Client: Which surface of the target, S-adenosylmethionine decarboxylase from Candidatus Saccharibacteria, does this nanobody cover?

The target sequence is: MKAERLQTMTFKITGGSTVCLNSRIVVQQALREIAWRVGLSAVRSVSHDYVPYGIGVALLLPEAHIAARTWPETGLAYVTMTTCQPVENEMISSLERVLGAAFVAEQVETGVVNL

The starting nanobody is: EVQLQESGGGLVQAGGSLRLSCAASGSISNSFSTGWYRQAPGKQREVVAVIFSTGFTIYVDSVKGRFTISRDNAKNTVYLQMNSLKPEDTAVYYCNVLRRVRGGSEEWGKGTLVTVSS

Here is the predicted structure of the unmutated complex.
Amino acid sequence: MKAERLQTMTFKITGGSTVCLNSRIVVQQALREIAWRVGLSAVRSVSHDYVPYGIGVALLLPEAHIAARTWPETGLAYVTMTTCQPVENEMISSLERVLGAAFVAEQVETGVVNL
Amino acid sequence: EVQLQESGGGLVQAGGSLRLSCAASGSISNSFSTGWYRQAPGKQREVVAVIFSTGFTIYVDSVKGRFTISRDNAKNTVYLQMNSLKPEDTAVYYCNVLRRVRGGSEEWGKGTLVTVSS
């Protein structure tokens, strides 16, 4: 019913802190904050600590999901988010600031696909 | 909008201690994160310590065990206790707050200089 339009966003984080990008708790907090800002709460989550470095986290939301993968060694991370309700550009900028602050990033770039 | 003002910087000999304070002009109790960053001459700004709304803290490896971040929400103030200071800690230290408000932006202080002499 509420899934008439599907929006997918990919955030590319560059120049991020090695310490922050290699912390499961930091990555989890960042994704939960993104969910909160769009009015959603995680139903379930899964995470994985990669060897030698890197964090993967996926959150299942009521009608959406958010996932992240980090490469602390190069300061890189990707965060992907799918929603059933379009997110306005002003909100996308707010999400970029959350990711930039959480990972102490030099840059956050966003691509949006509407289907 | 919240304005941030750092204080407590200065000249100190190696092995010494300083306590930095960051006073906010308004409430910071509803913040996603608050933190201390530093920038040495000719270098990029780097994280020193961050405290998240959950109470979780992050420190860069070079300051672990020597620096402690804390927050006093009643005083709208964030602190950085710096012990066992080294010459490589010399930098301008900045306070940062990311509040949990829709459309809100990061707030940065103007910085306070810490010089550690050998």
């Amino acid at each position: 019913m509420k899934a008439e339009r599907l929006q997918t966003m990919t955030f590319k984080i560059t120049g991020g802190s090695t310490v922050c990008l290699n912390s499961r708790i930091v990555v989890q907090q960042a994704l939960r904050e993104i969910a909160w800002r769009v009015g959603l709460s995680a139903v379930r989550s899964v995470s994985h600590d990669y060897v030698p470095y890197g964090i993967g986290v996926a959150l299942l939301l009521p009608e959406a999901h958010i996932a992240a993968r980090t490469w602390p060694e190069t300061g890189l991370a990707y965060v992907t988010m799918t929603t059933c309700q379009p997110v306005e550009n002003e909100m996308i900028s707010s999400l970029e600031r959350v990711l930039g602050a959480a990972f102490v990033a030099e840059q956050v770039e966003t691509g949006v696909v509407n289907l | 909008e919240v304005q941030l003002q750092e204080s407590g910087g200065g000249l100190v000999q190696a092995g010494g201690s300083l306590r930095l304070s960051c006073a906010a002009s308004g409430s910071i109790s509803n913040s996603f994160s608050t933190g201390w960053y530093r920038q040495a001459p000719g270098k990029q700004r780097e994280v020193v310590a961050v405290i998240f709304s959950t109470g979780f803290t992050i420190y860069v490896d070079s300051v672990k065990g020597r620096f402690t971040i804390s927050r006093d929400n009643a005083k709208n103030t964030v602190y950085l206790q710096m012990n066992s200071l080294k010459p490589e800690d010399t930098a301008v230290y900045y306070c940062n707050v990311l509040r949990r408000v829709r459309g809100g932006s990061e707030e940065w202080g103007k910085g306070t200089l810490v010089t550690v002499s050998s």

Consultant: It covers neighbouring helices and the loops beside them, with residues numbered sequentially along each chain, not by an antibody scheme. Binder F32, in CDR1, lies against target Q29, E33, V98 and A102. CDR2 covers target V19, I25, V26 and Q29, while in CDR3, R100 forms a salt bridge with target E33 and rests on W36. All structures and outcomes here are computed, so real binding may differ.

Client: What does F32V/G103T/S105D/E106I do?

Consultant: It comes out far behind the start in the prediction, with no reliable pose. Valine is probably too short to span the helices as F32 does, but the CDR3 changes, including one at S105 against target R97, may also contribute.

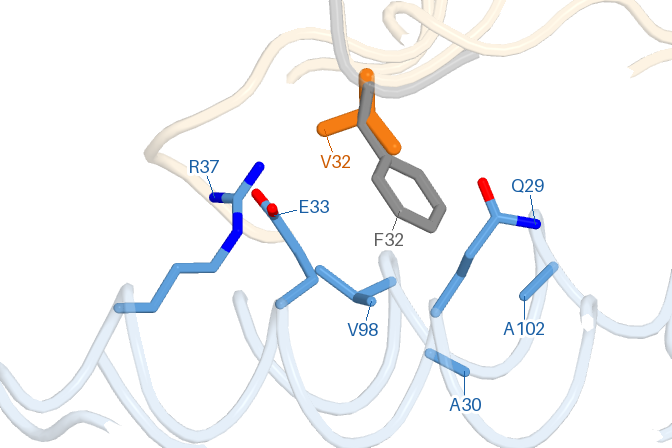
F32V is overlaid on the earlier pose near target Q29, E33, V98 and A102, with the old side chain gray, the new one orange and target residues blue. Here and below, any dashes link polar atoms that lie close in one sampled model; some don't hold up in repeat predictions, and the text doesn't count them.

Client: And F32W/S33P/R100E/S105I?

Consultant: Predicted affinity falls sharply, and the placement is uncertain. R100E puts a negative charge where arginine pairs with target E33, which plausibly repels. The bulkier tryptophan and the rigid proline in CDR1 are suspects too.

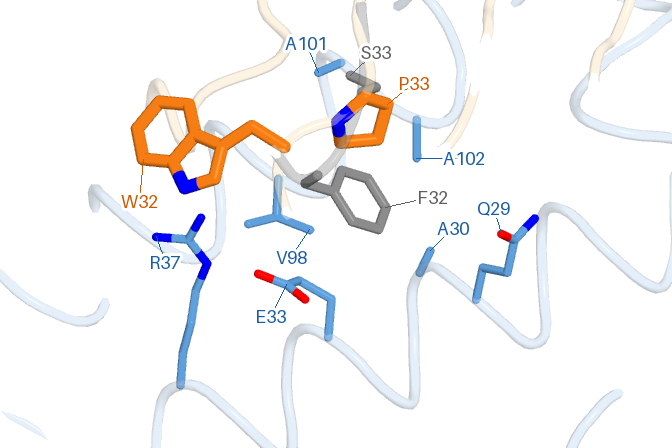
F32W and S33P are overlaid on the earlier pose near target E33, V98, A101 and A102.

Client: How does F32H/L98P/R99Q/R100S fare?

Consultant: It is far inferior by the score and has no dependable pose. Serine cannot match R100's reach to target E33 and W36, and histidine is more polar than F32. Proline may also distort CDR3 beside R99, whose backbone hydrogen-bonds to target R37.

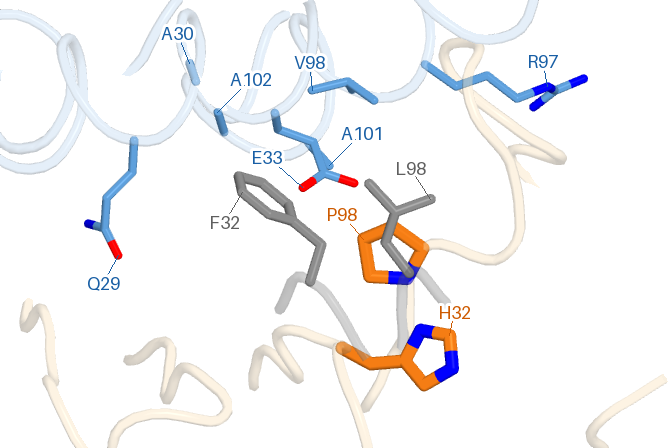
F32H and L98P are overlaid on the earlier pose near target E33, R97, V98 and A101.

Client: What about S31T/I58E/R100A/S105G?

Consultant: The predicted effect is strongly negative, again without a settled pose. I58E brings charge to the hydrophobic target residues V19 and V26, while R100A removes the salt bridge. Either could be costly, and this variant cannot separate them.

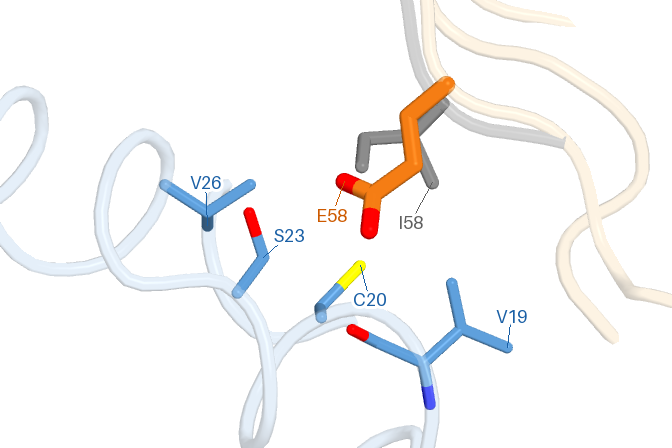
I58E is overlaid on the earlier pose near target V19, C20 and V26.

Client: What happens with T54W?

Consultant: It is predicted to bind more tightly. In CDR2, threonine hydrogen-bonds to target Q29; tryptophan gives up that bond but lies across I25, V26 and Q29. Covering this hydrophobic patch seems worth more than the bond. Nearby, binder F52 shifts from target V26 and Q29 toward A102, and I58 reaches target C20. This becomes the best design so far.

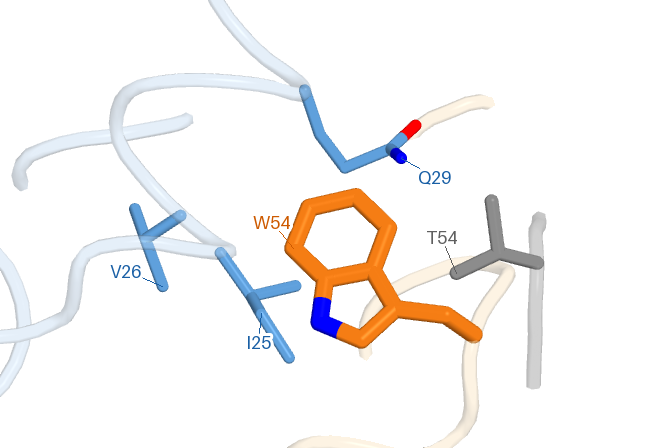
T54W is shown with target I25, V26 and Q29.

Client: With that in place, what does F52L do?

Consultant: Predicted affinity falls. The phenylalanine in CDR2 touches target C20, A101 and A102, whereas leucine keeps only A102. A broad ring apparently fills this space better, so F52 stays.

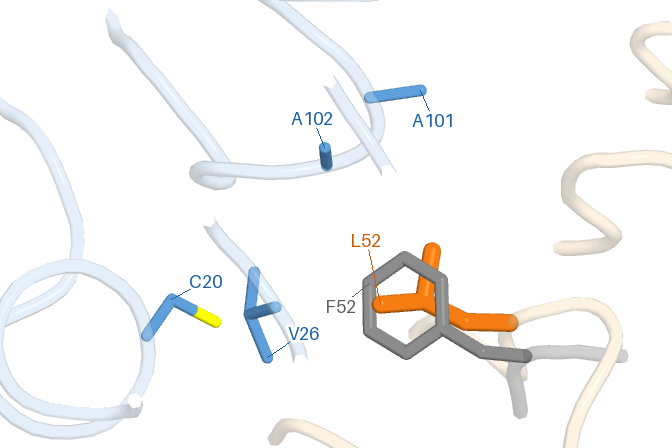
F52L is shown with target C20, V26, A101 and A102.

Client: And W54T/I58E/R102P/S105R?

Consultant: It comes out far behind in the prediction, and no pose can be trusted. It undoes the helpful tryptophan, puts charge where I58 meets target C20 and V104, and replaces R102, which lies on target W36 and R37. No single change can be blamed.

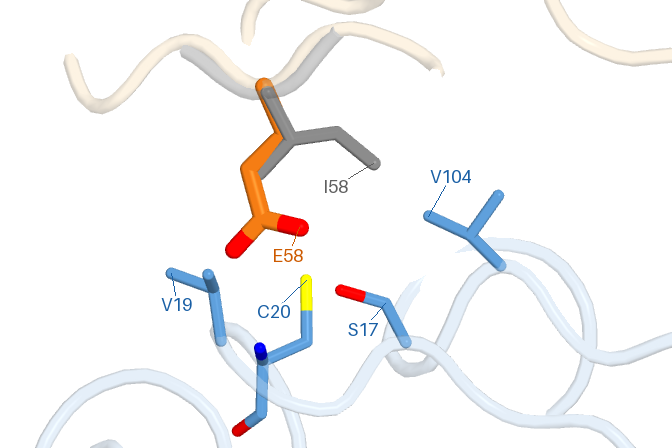
I58E is overlaid on the earlier pose near target S17, C20 and V104.

Client: How about I58Y?

Consultant: This one is superior by the score. Tyrosine keeps isoleucine's contacts with target C20 and V104 and extends to S17, although binder F56 loses target V19. A long ring with a polar tip may suit this partly polar loop surface. Y58 joins W54 in the best design so far.

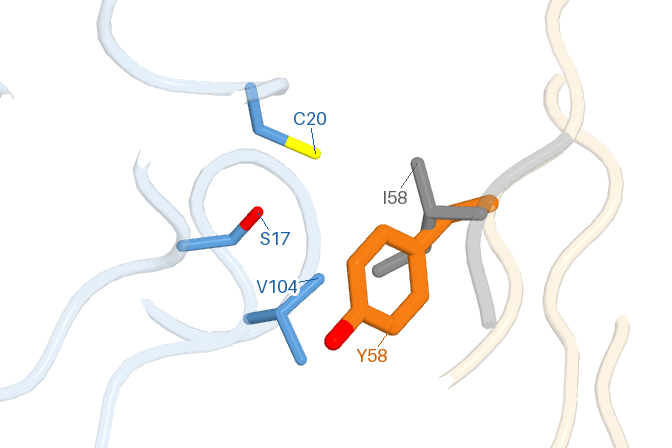
I58Y is shown with target S17, C20 and V104.

Client: What comes of L98R/R99D/R100W/V101T?

Consultant: It is predicted to bind much more weakly, with no credible pose. This stretch of CDR3 normally holds target R37 through its backbone and E33 through R100. Tryptophan cannot form that salt bridge, and L98R brings positive charge close to target R37 and R97. Both are plausible causes.

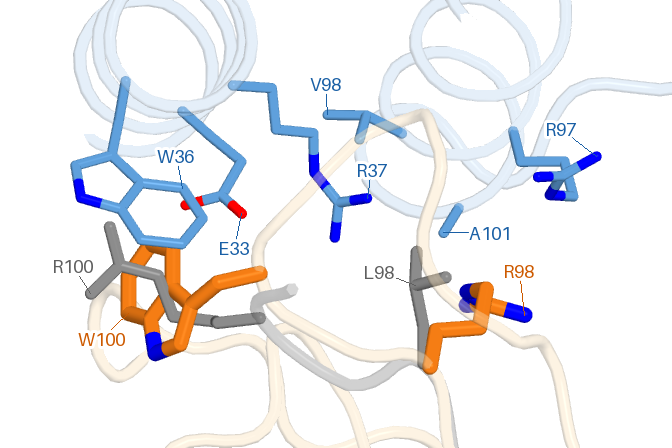
R100W and L98R are overlaid on the earlier pose near target E33, W36, R37 and R97.

Client: And F52Y/R99F/V101G/R102P?

Consultant: The predicted effect is positive. Y52 still rests on target A101 and A102, and its hydroxyl adds hydrogen bonds to their backbone. In CDR3, F99 keeps the backbone bond to target R37. The backbone at G101 now bonds to target E33 instead of R37, and binder G104 picks up R37. P102 loses arginine's hydrogen bond to the backbone of target W36 but stays against W36 and R37.

Glycine and proline may help the loop fit the helix, though the credit belongs to the set. The whole set is carried into the best design so far.

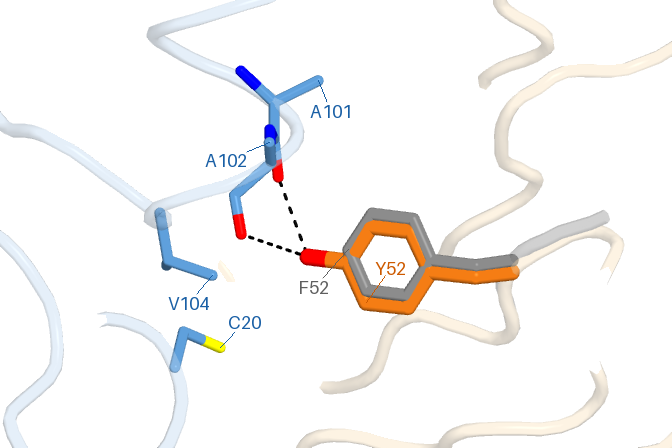
F52Y is shown with target C20, A101, A102 and V104.

Client: What does F32M/W54S/F99W/E106V do?

Consultant: Predicted affinity drops steeply, leaving the pose unresolved. Serine cannot cover target I25 and V26 as W54 does, and methionine replaces the F32 ring between the helices. E106 also gives up its charge beside target R97. The losses may add together.

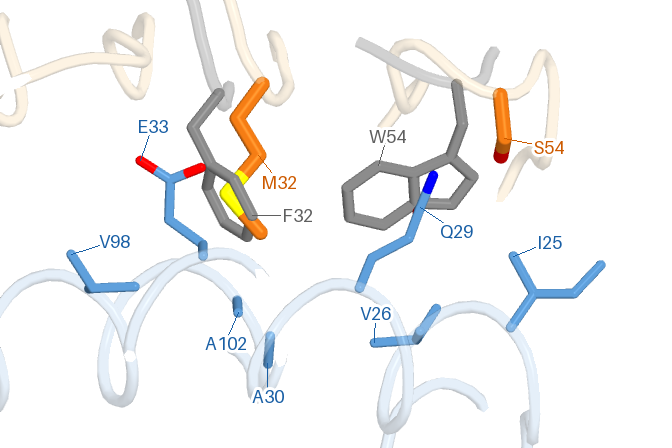
F32M and W54S are overlaid on the earlier pose near target I25, V26, E33 and V98.

Client: What about R100H by itself?

Consultant: It comes out about level in the prediction. Histidine still lies against target E33 and W36, with a hydrogen bond to E33 replacing the salt bridge. A full positive charge therefore seems dispensable if the side chain both bonds and packs. With nothing gained, R100 stays.

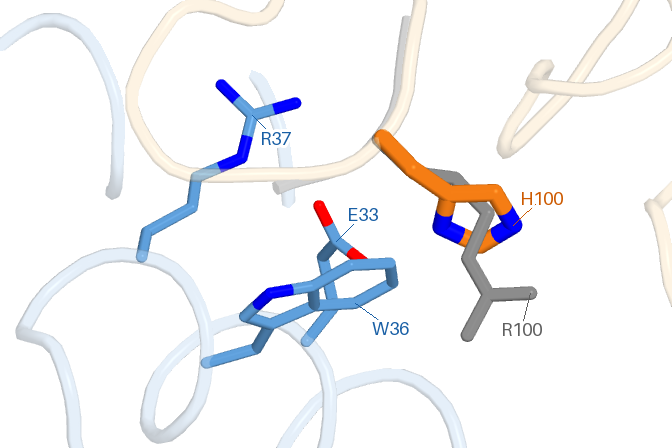
R100H is shown with target E33, W36 and R37.

Client: And P102D?

Consultant: That is inferior by the score. Proline sits against target W36 and R37, while aspartate makes no lasting contact, despite the positive charge on R37. The site seems to reward packing, and perhaps a stiffer loop, over an opposite charge.

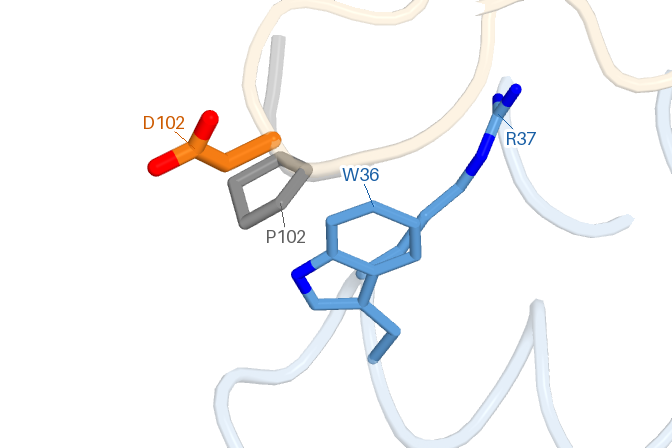
P102D is shown with target W36 and R37.

Client: How does Y52F/W54F/F56W/L98E turn out?

Consultant: It is predicted to bind more weakly, though it makes new contacts. W56 extends beyond target V19 and V26 to C20, S23 and I25, and E98 forms salt bridges with target R37 and R97. F54 touches the same residues as tryptophan.

However, F52 lacks the hydroxyl that bonds to the target backbone, and binder P102 and G104 lose hold of target R37, with G104 turning to R97. Those losses may outweigh the gains, but the changes cannot be judged individually.

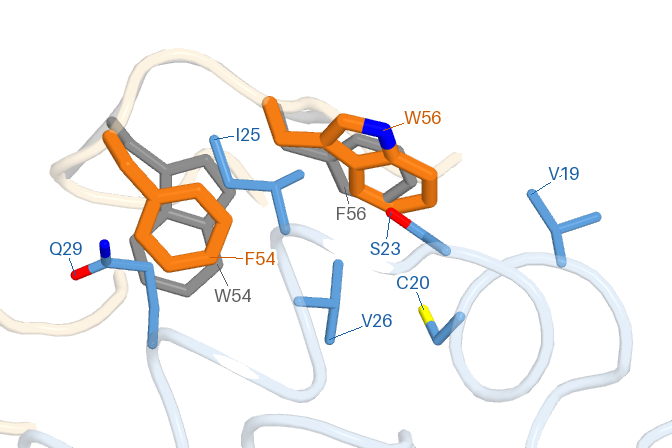
F56W and W54F are shown with target V19, C20, S23, I25, V26 and Q29.

Client: What about Y58G/R100K/G101I/P102I?

Consultant: It falls far behind in the prediction. Glycine only grazes target C20 and V104. K100 keeps the salt bridge to target E33 but leaves W36, I101 loses the backbone bond to E33, and I102 holds W36 without R37. Binder Y59 and D61 gain hydrogen bonds to target S17 and T18, which apparently cannot make up for so much lost packing.

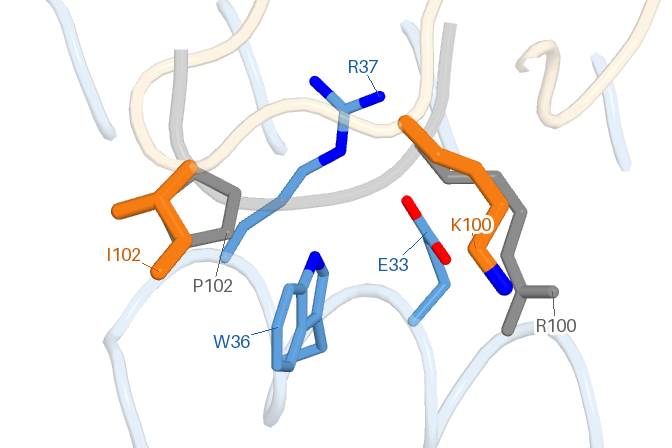
R100K and P102I are shown with target E33, W36 and R37.

Client: What is the effect of L98I?

Consultant: Predicted affinity falls. Leucine only brushes target R37, R97, V98 and A101, and isoleucine settles onto A101. Meanwhile, binder Y52 loses its packing on A101, R100 its packing on target E33, and G104 its bond to target R37. Branching close to the backbone may push CDR3 out of position, so L98 stays.

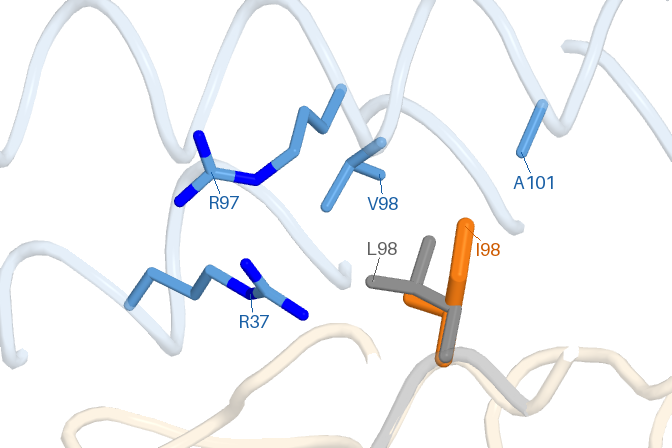
L98I is shown with target R37, R97, V98 and A101.

Client: And Y58L?

Consultant: The predicted effect is negative. Leucine touches target S17, C20 and V104 just as tyrosine does, so these contacts do not explain it. Binder F32, Y52 and R100 each lose some packing, which hints that the ring helps seat the whole nanobody.

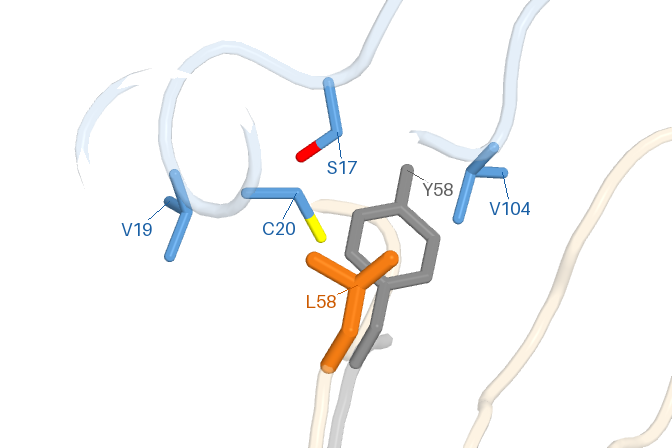
Y58L is shown with target S17, V19, C20 and V104.

Client: Which design is best overall?

Consultant: The one carrying F52Y/T54W/I58Y/R99F/V101G/R102P. It is far ahead of the start in the prediction, and its modelled interface is confident.

Its sequence is: EVQLQESGGGLVQAGGSLRLSCAASGSISNSFSTGWYRQAPGKQREVVAVIYSWGFTYYVDSVKGRFTISRDNAKNTVYLQMNSLKPEDTAVYYCNVLFRGPGGSEEWGKGTLVTVSS

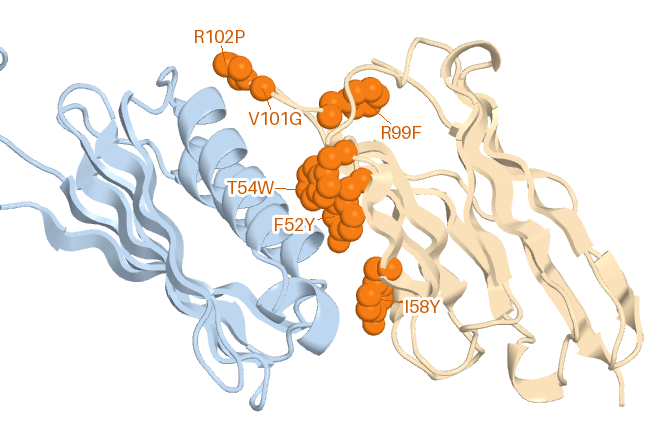
The final complex is shown with the target pale blue, the binder pale orange and the side chains that differ from the start as orange spheres.

Client: So what does this target want from a binder?

Consultant: The predictions favor aromatic side chains across CDR2: W54 on target I25, V26 and Q29, F56 on target V19 and V26, and Y58 on target S17, C20 and V104. At binder position 52 they favor a ring, with tyrosine also bonding to the backbone of target A101 and A102. F32 bridges the helices and seems worth keeping, though it is never changed alone.

In CDR3, they favor arginine or histidine at 100, bonding to target E33 while resting on W36. They also favor proline at 102 and a loop whose backbone at 99, 101 and 104 reaches target R37 and E33.

They disfavor leucine at binder positions 52 and 58, isoleucine at 98 and aspartate at 102. Small residues at 54 also look unfavorable, as do glutamate at 58 and small or acidic residues at 100, although those last substitutions appear only in combinations. New contacts do not appear to help when they come at the cost of existing packing and backbone bonds.